The target was 7,8-dihydroneopterin aldolase from Bacteroidota.

Target sequence: METKIPIGIIELEEMEFYAYHGCFKEENVVGNRFLANIAIKTDMGRPMQTDKIEDALNYVKVYELVRTEMQQTSNLLEHVTARIIDSLYRHFPEIQWCRVKVSKMNPPMGGQMKRVSVTLER

Starting minibinder: DEERRRRLIEELPSIYRELRRRLEGMPGASFLIFRLGDDFYLAVRVNGRKREVPFSDSDEIRRRFREALRELRQ

This is the structural model for those sequences.
């Protein structure tokens, strides 16, 4: 039986961290609250039919990869975001498309900005 | 529970700074504080080895941090 591959989206939303990225001038500032949001398009045909955990994309592992990259401080939000999306493709080469958004909450800009975010997709 | 979490959240920036200071001179060591639902976790890594442990208040994270560093260094 030849069937079209059902592409689905898995989202990990509002993963919350207290970390220190994107502030290369101030090494001793307090930590900041960060949010990470990830959307992944992948083939869901097999797990949709088998109901077997080993057939699905392991989102627990996805979260572990994000934590690993967030633990390493980057001078730029672009850099930590890039490390996350690179790590995801390295560990899950079957991903059809991925979007990673890293948000720094209440950035210290002296203004009224609630967050600054970098989004990468490919 | 919510009141305790709120107080902990308010303390996290200063706790983060304190723990960062404790790692000065240890270039192979790092940590991360993250949430999973209503629970807070501390991840500590030393030269590729790691521990992830829960905590619920400022005294506990300090204790867990020291324990994790001791365990991961030897």
């Amino acid at each position: 039986m030849e069937t079209k591959i059902p592409i689905g989206i898995i989202e990990l939303e509002e993963m919350e961290f207290y970390a220190y990225h994107g502030c290369f001038k101030e090494e001793n500032v307090v930590g900041n609250r960060f949010l990470a949001n990830i959307a992944i398009k992948t083939d869901m045909g097999r797990p949709m039919q088998t109901d077997k955990i080993e057939d699905a994309l392991n989102y627990v592992k996805v979260y572990e990869l994000v934590r690993t990259e967030m633990q390493q401080t980057s001078n730029l939000l672009e850099h930590v975001t890039a490390r996350i999306i690179d790590s995801l493709y390295r560990h899950f080469p079957e991903i059809q498309w991925c979007r990673v958004k890293v948000s720094k909450m209440n950035p210290p800009m002296g203004g009224q900005m609630k967050r600054v975010s970098v989004t990468l997709e490919r | 529970d919510e009141e305790r979490r709120r107080r902990l959240i308010e303390e996290l920036p200063s706790i983060y700074r304190e723990l960062r200071r404790r790692l000065e001179g240890m270039p192979g060591a790092s940590f991360l504080i993250f949430r999973l639902g209503d629970d807070f976790y501390l991840a500590v890594r030393v030269n590729g080895r790691k521990r992830e442990v829960p905590f619920s208040d400022s005294d506990e994270i300090r204790r867990r941090f020291r324990e994790a560093l001791r365990e991961l260094r030897q």

All structures and outcomes here were computed, and none was measured in an experiment.

## Round 1

The binder with Arg20Asn and Phe31Ile was predicted to roughly match the starting design, which remained the current lead. In the binder's first helix, Arg20 had rested against target Tyr20, while Phe31, in its first strand, had grazed target Gln71. Neither replacement held a steady contact, and the binder sat differently.

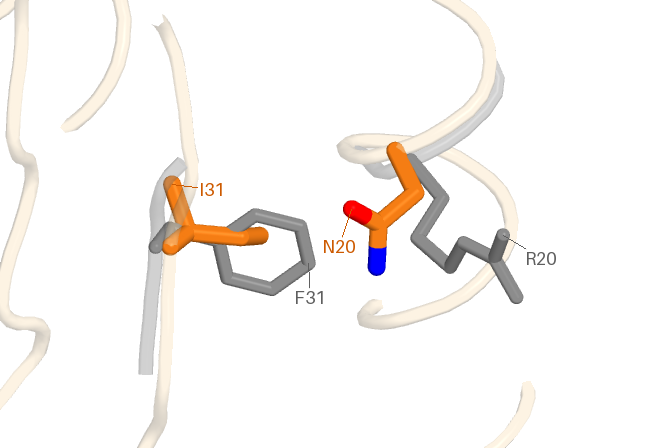
Arg20Asn and Phe31Ile, with the old binder overlaid on the new pose: old side chains are gray, new ones orange, and target residues, blue elsewhere, too distant to draw. These views use one predicted model apiece and draw its polar contacts as dashes; the description keeps to bonds found in a majority of the models.

## Round 2

Given Arg17Pro and Phe34Ile, binding was expected to diminish. Binder Arg17 had brushed target Val30, and Phe34 had packed against target Phe17 and Arg67. The variant could not be placed reliably. Proline may have disrupted the first helix, or isoleucine may have covered less surface than the ring.

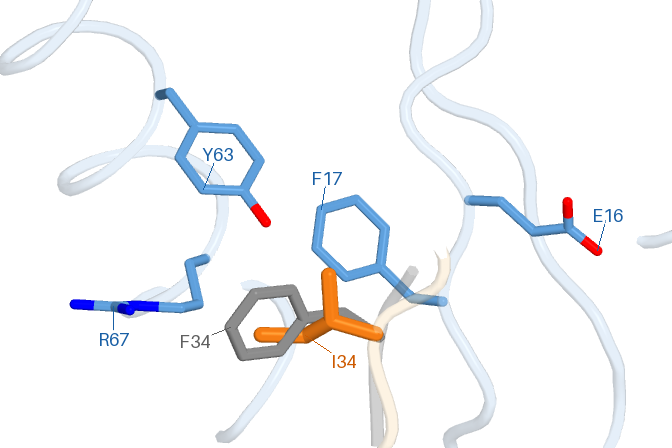
Phe34Ile beside target Glu16, Phe17, Tyr63 and Arg67.

## Round 3

With Pro13Ala and Arg20Ala, the modelled interaction was undermined. In the first helix, Pro13 had lightly touched target Val30 and Gly31, and Arg20 had met target Tyr20. No dependable pose emerged, and the two mutations' effects could not be separated.

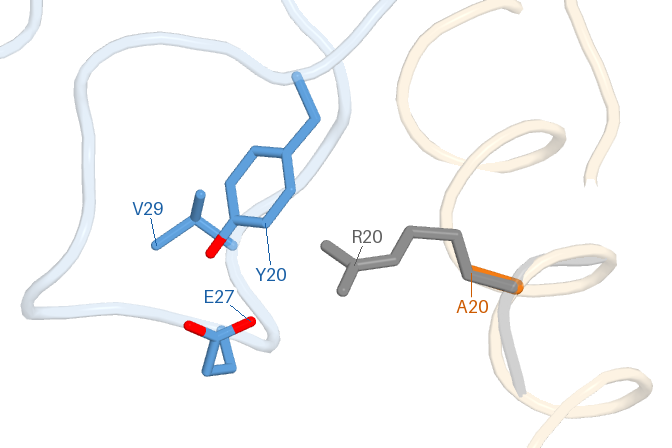
Arg20Ala overlaid on the earlier pose, near target Tyr20, Glu27 and Val29.

## Round 4

Predicted binding strength for the Arg35Lys variant seemed lower than for the current lead. In the first strand, Arg35 had joined target Glu16 through a backbone hydrogen bond, packing and a salt bridge. Lysine kept the charge but left the pose uncertain, suggesting that arginine's reach or forked tip mattered.

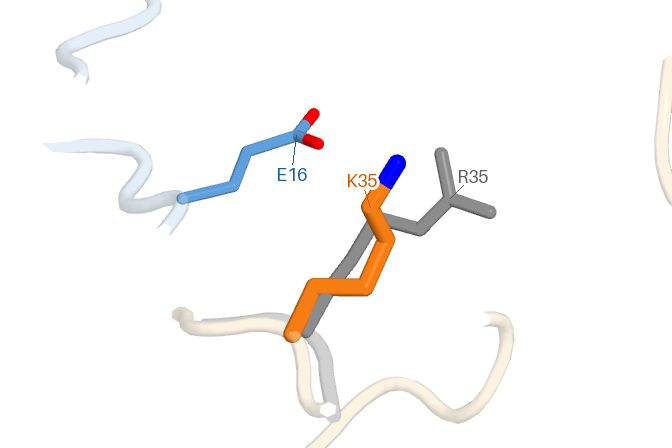
Arg35Lys overlaid on the earlier pose, beside target Glu16.

## Round 5

Applied to the current lead, Arg20Glu, Arg35Val and Leu36Phe strongly disfavored predicted binding. Valine could not preserve the salt bridge to target Glu16, a plausible reason why no convincing pose was found. However, the binder also reversed a charge beside target Tyr20 and enlarged a residue that had skimmed target Tyr63.

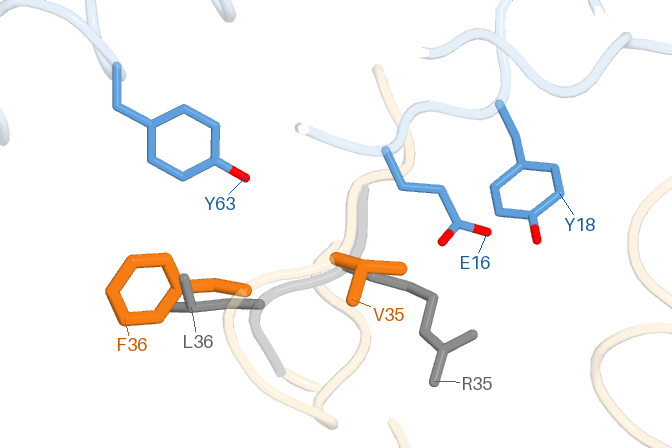
Arg35Val and Leu36Phe on the earlier pose, near target Glu16, Tyr18 and Tyr63.

## Round 6

The Tyr16Val, Arg17Gly and Arg45Val variant was predicted to bind far less tightly than the current lead. Binder Tyr16 had lain across target Tyr18, Ala19, Tyr20 and Gly31. Binder Arg17 had only grazed target Val30, as second-strand Arg45 had target Thr68 and Gln71. Without a trustworthy pose, the cause remained unclear.

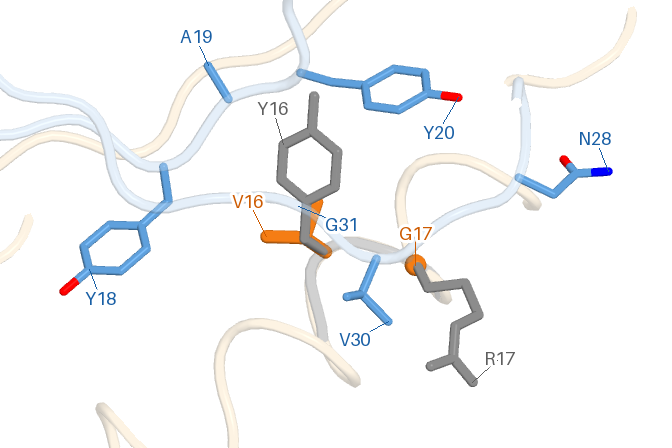
Tyr16Val and Arg17Gly on the earlier pose, near target Tyr18, Ala19, Tyr20 and Val30.

## Round 7

The binder with Leu32Tyr, Phe34Trp and Ala43Tyr was predicted to underperform the current lead. Binder Leu32 had nestled among target Phe17, Arg67, Met70 and Gln71, with binder Phe34 alongside and Ala43 just reaching target Gln71. Three larger side chains may have crowded the target helix, though their placement was uncertain.

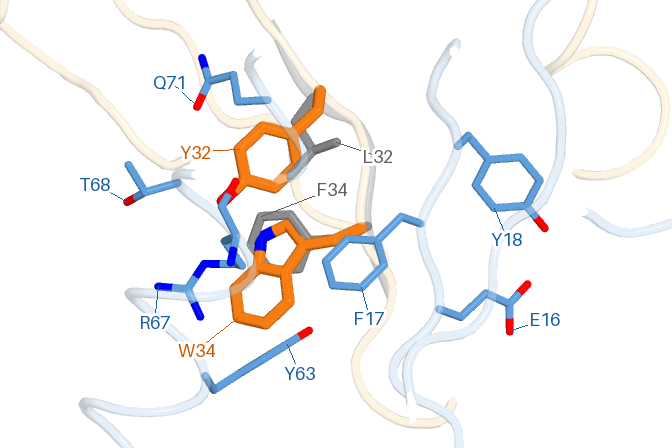
Phe34Trp and Leu32Tyr on the earlier pose, near target Phe17, Arg67 and Gln71.

## Round 8

Given Tyr16Val alone, binding was expected to improve, and this variant became the current lead. Valine kept the packing against target Tyr18 and Ala19 while giving up Tyr20 and Gly31. A compact side chain may have let the helix settle more comfortably. The loss in round 6 therefore probably involved the accompanying mutations.

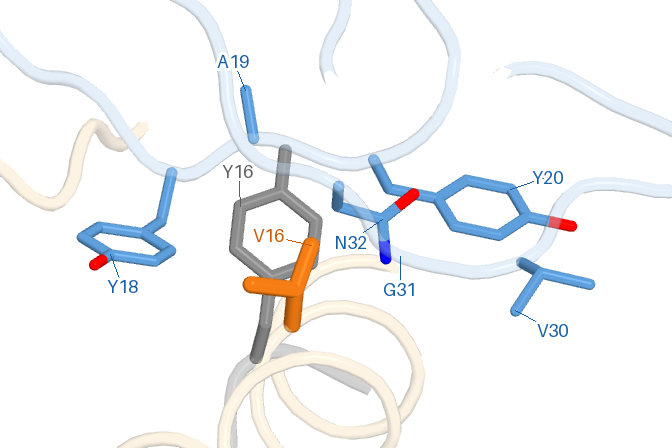
Tyr16Val beside target Tyr18, Ala19, Tyr20 and Gly31.

## Round 9

Due to Leu32Gln, the modelled interaction was severely undermined. Leucine had occupied the patch around target Phe17 and Met70, and the variant found no reliable pose. Burying a polar amide against those nonpolar side chains was probably costly.

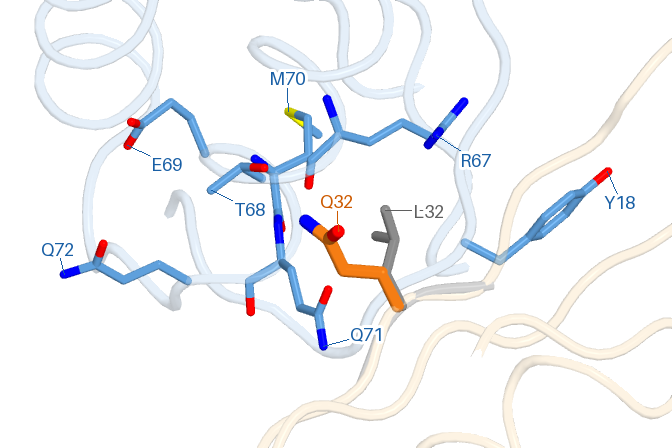
Leu32Gln on the earlier pose, near target Arg67, Met70 and Gln71.

## Round 10

Computed binding strength for the Leu32Arg, Ile33Glu and Phe40Tyr variant seemed far lower than for the current lead. Binder Ile33 had paired its backbone with target Tyr18 and, like second-strand Phe40, packed against that residue. The new pose was unresolved. Charges at binder positions 32 and 33 likely suited this hydrophobic packing poorly, although no mutation was isolated.

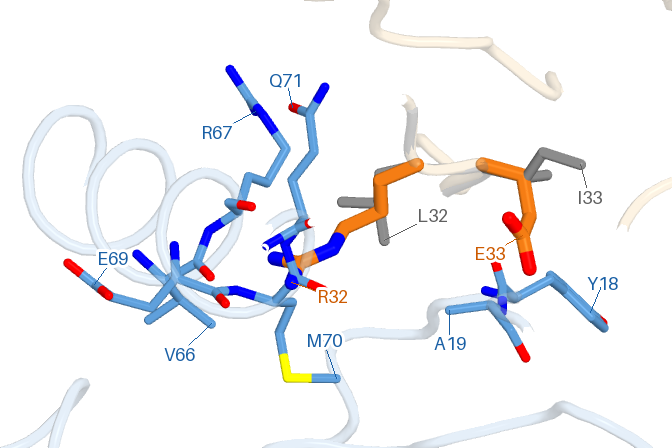
Ile33Glu and Leu32Arg on the earlier pose, near target Tyr18, Arg67 and Met70.

## Round 11

Applied to the current lead, Arg20Lys and Ile33Tyr heavily disfavored predicted binding. The original residues had packed against target Tyr20 and Tyr18, respectively, and the variant could not be positioned with confidence. Tyrosine may have been too bulky where the strands paired, but lysine could also have contributed.

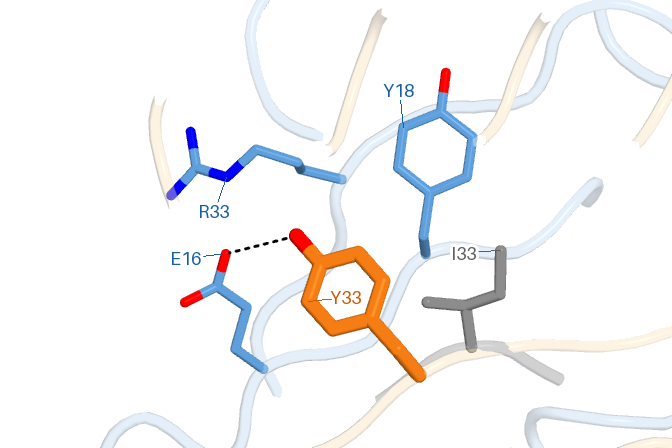
Ile33Tyr beside target Glu16, Tyr18 and Arg33.

## Round 12

The Phe31Ser variant was predicted to bind much less tightly than the current lead. Phenylalanine had made only glancing contact with target Gln71, so the contacts did not explain the loss of a reliable pose. The ring may have supported the binder's own fold.

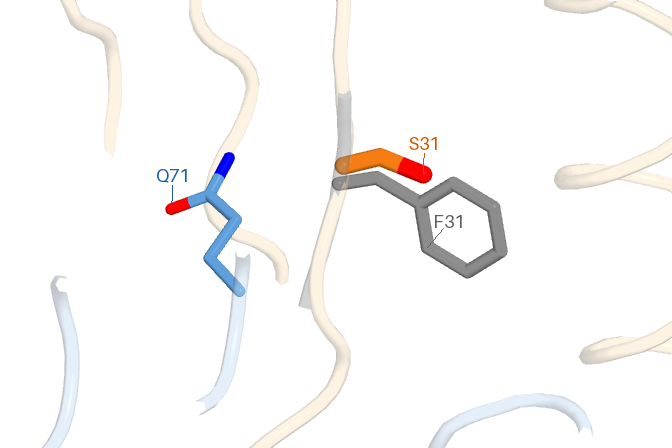
Phe31Ser on the earlier pose, beside target Gln71.

## Round 13

The binder with Arg17Gly and Leu23Ile was predicted to outbind the current lead by a wide margin, and both mutations were carried forward. Neither helix position had held a steady contact in the preceding lead. Now Gly17 brushed target Val29, Val30 and Gly31, and Ile23 brushed target Tyr20. Target Gly31 also gained a backbone hydrogen bond with binder Pro13 and packing from binder Val16. Removing arginine may have let the helix approach this loop, though neither mutation was tested alone.

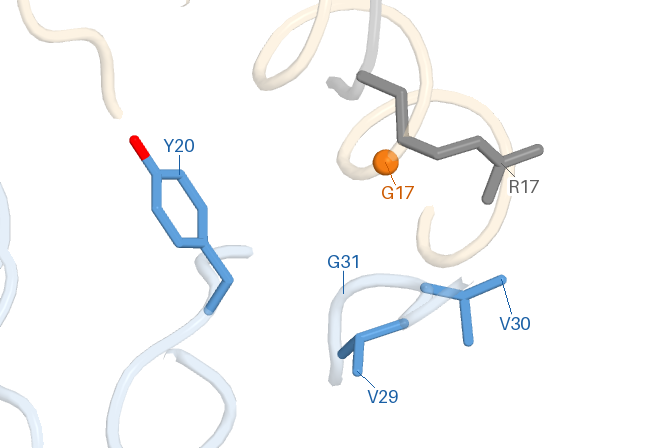
Arg17Gly beside target Tyr20, Val29, Val30 and Gly31.

## Round 14

Given Phe31Leu, Phe40Met and Arg45Asn, binding was expected to fall sharply. In the current lead, Phe31 packed against target Tyr20 and Phe40 against target Tyr18. Both contacts disappeared, while binder position 45 still only grazed target Gln71. The lost aromatic packing probably outweighed a hydrogen bond gained between the binder's Arg35 backbone and target Tyr63.

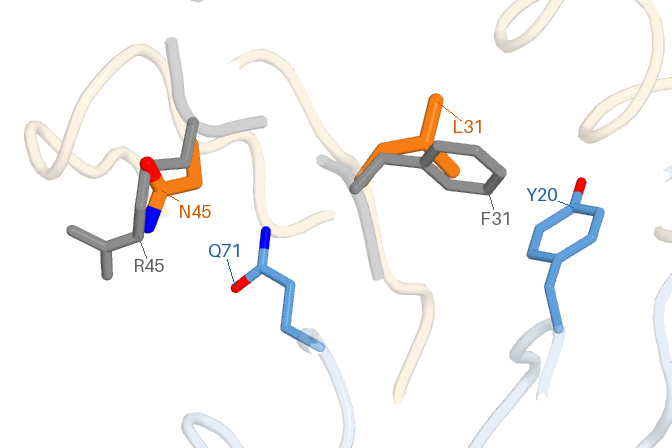
Phe31Leu and Arg45Asn beside target Tyr20 and Gln71.

## Round 15

With Arg20Ala, Phe31Val and Ala43Ser, the modelled interaction was reinforced, and this variant became the current lead. Binder Ala20 and Val31 both kept packing against target Tyr20, and Val31 added a hydrogen bond to it from its backbone. Binder Ser43 hydrogen-bonded to target Gln71, which alanine had scarcely reached.

Elsewhere, binder Pro13 traded its bond to target Gly31 for packing against target Tyr18 and Asn32, and binder Arg21 met target Asn28. Binder Val16 and Leu32 lost packing against target Tyr20 and Arg67, respectively. Smaller side chains may have allowed a closer fit, but no single mutation could be credited.

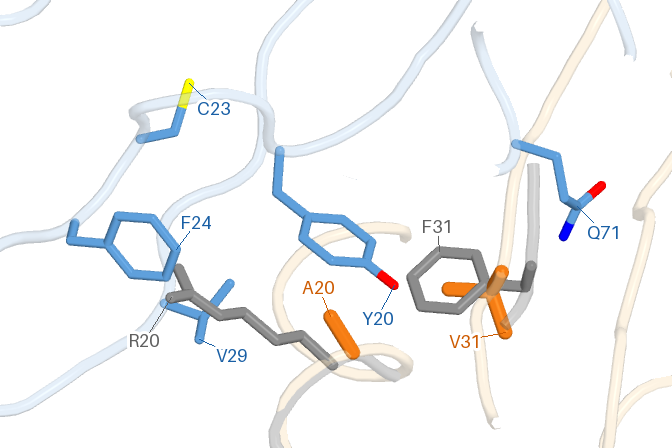
Arg20Ala and Phe31Val near target Tyr20, Phe24, Val29 and Gln71.

## Round 16

Predicted binding strength for the Val16Phe variant seemed far lower than for the current lead. The ring kept valine's contacts and added target Tyr20, and binder Leu32 regained target Arg67. However, binder Pro13 lost target Asn32, binder Arg21 lost target Asn28, and binder Ser30 lost a hydrogen bond to the target's Gln71 backbone. As with the original tyrosine, bulk here may have displaced neighboring contacts.

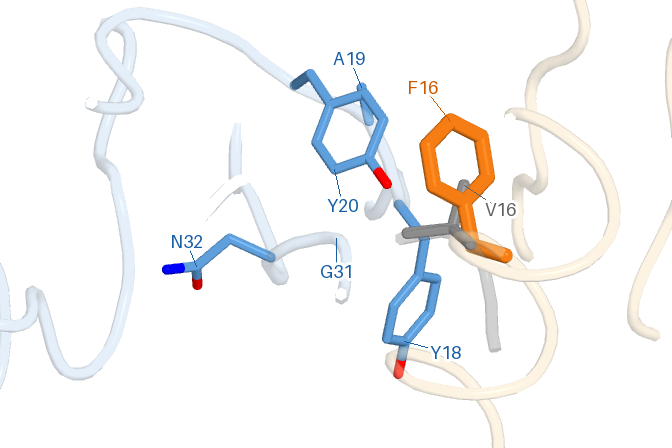
Val16Phe beside target Tyr18, Ala19, Tyr20, Gly31 and Asn32.

## Final design

The best design came from round 15 and was predicted to bind far better than the start. It carried Tyr16Val, Arg17Gly, Arg20Ala, Leu23Ile, Phe31Val and Ala43Ser.

Final sequence: DEERRRRLIEELPSIVGELARRIEGMPGASVLIFRLGDDFYLSVRVNGRKREVPFSDSDEIRRRFREALRELRQ

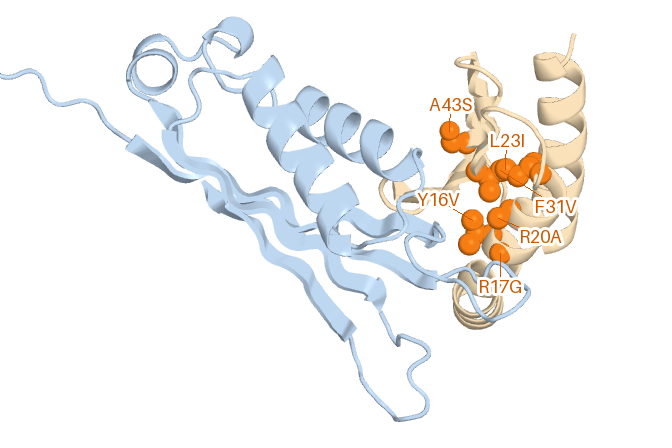
The final complex, with the target pale blue, the binder pale orange and the mutated side chains as orange spheres.

## What the target wanted

The predictions favored a binder strand paired with target Tyr18 and Glu16 through Ile33 and Arg35, with arginine preferred over lysine for the salt bridge. Hydrophobic binder residues Leu32 and Phe34 covered target Phe17 and the adjoining helix. Around them, binder Ser30 and Ser43 hydrogen-bonded to target Gln71, and binder Glu52 formed a salt bridge with target Arg67.

On the binder helix, the predictions favored compact valine over an aromatic ring at position 16, against target Tyr18 and Ala19. Small residues at binder positions 17 and 20, and valine at 31 against target Tyr20, also fitted, though they were tested only in combinations.

The clearest things to avoid were polar replacements at binder positions 31 and 32 and bulk at 16. Combined mutations also cautioned against charged or larger residues at positions 32 to 34, and against giving up packing with target Tyr18 and Tyr20.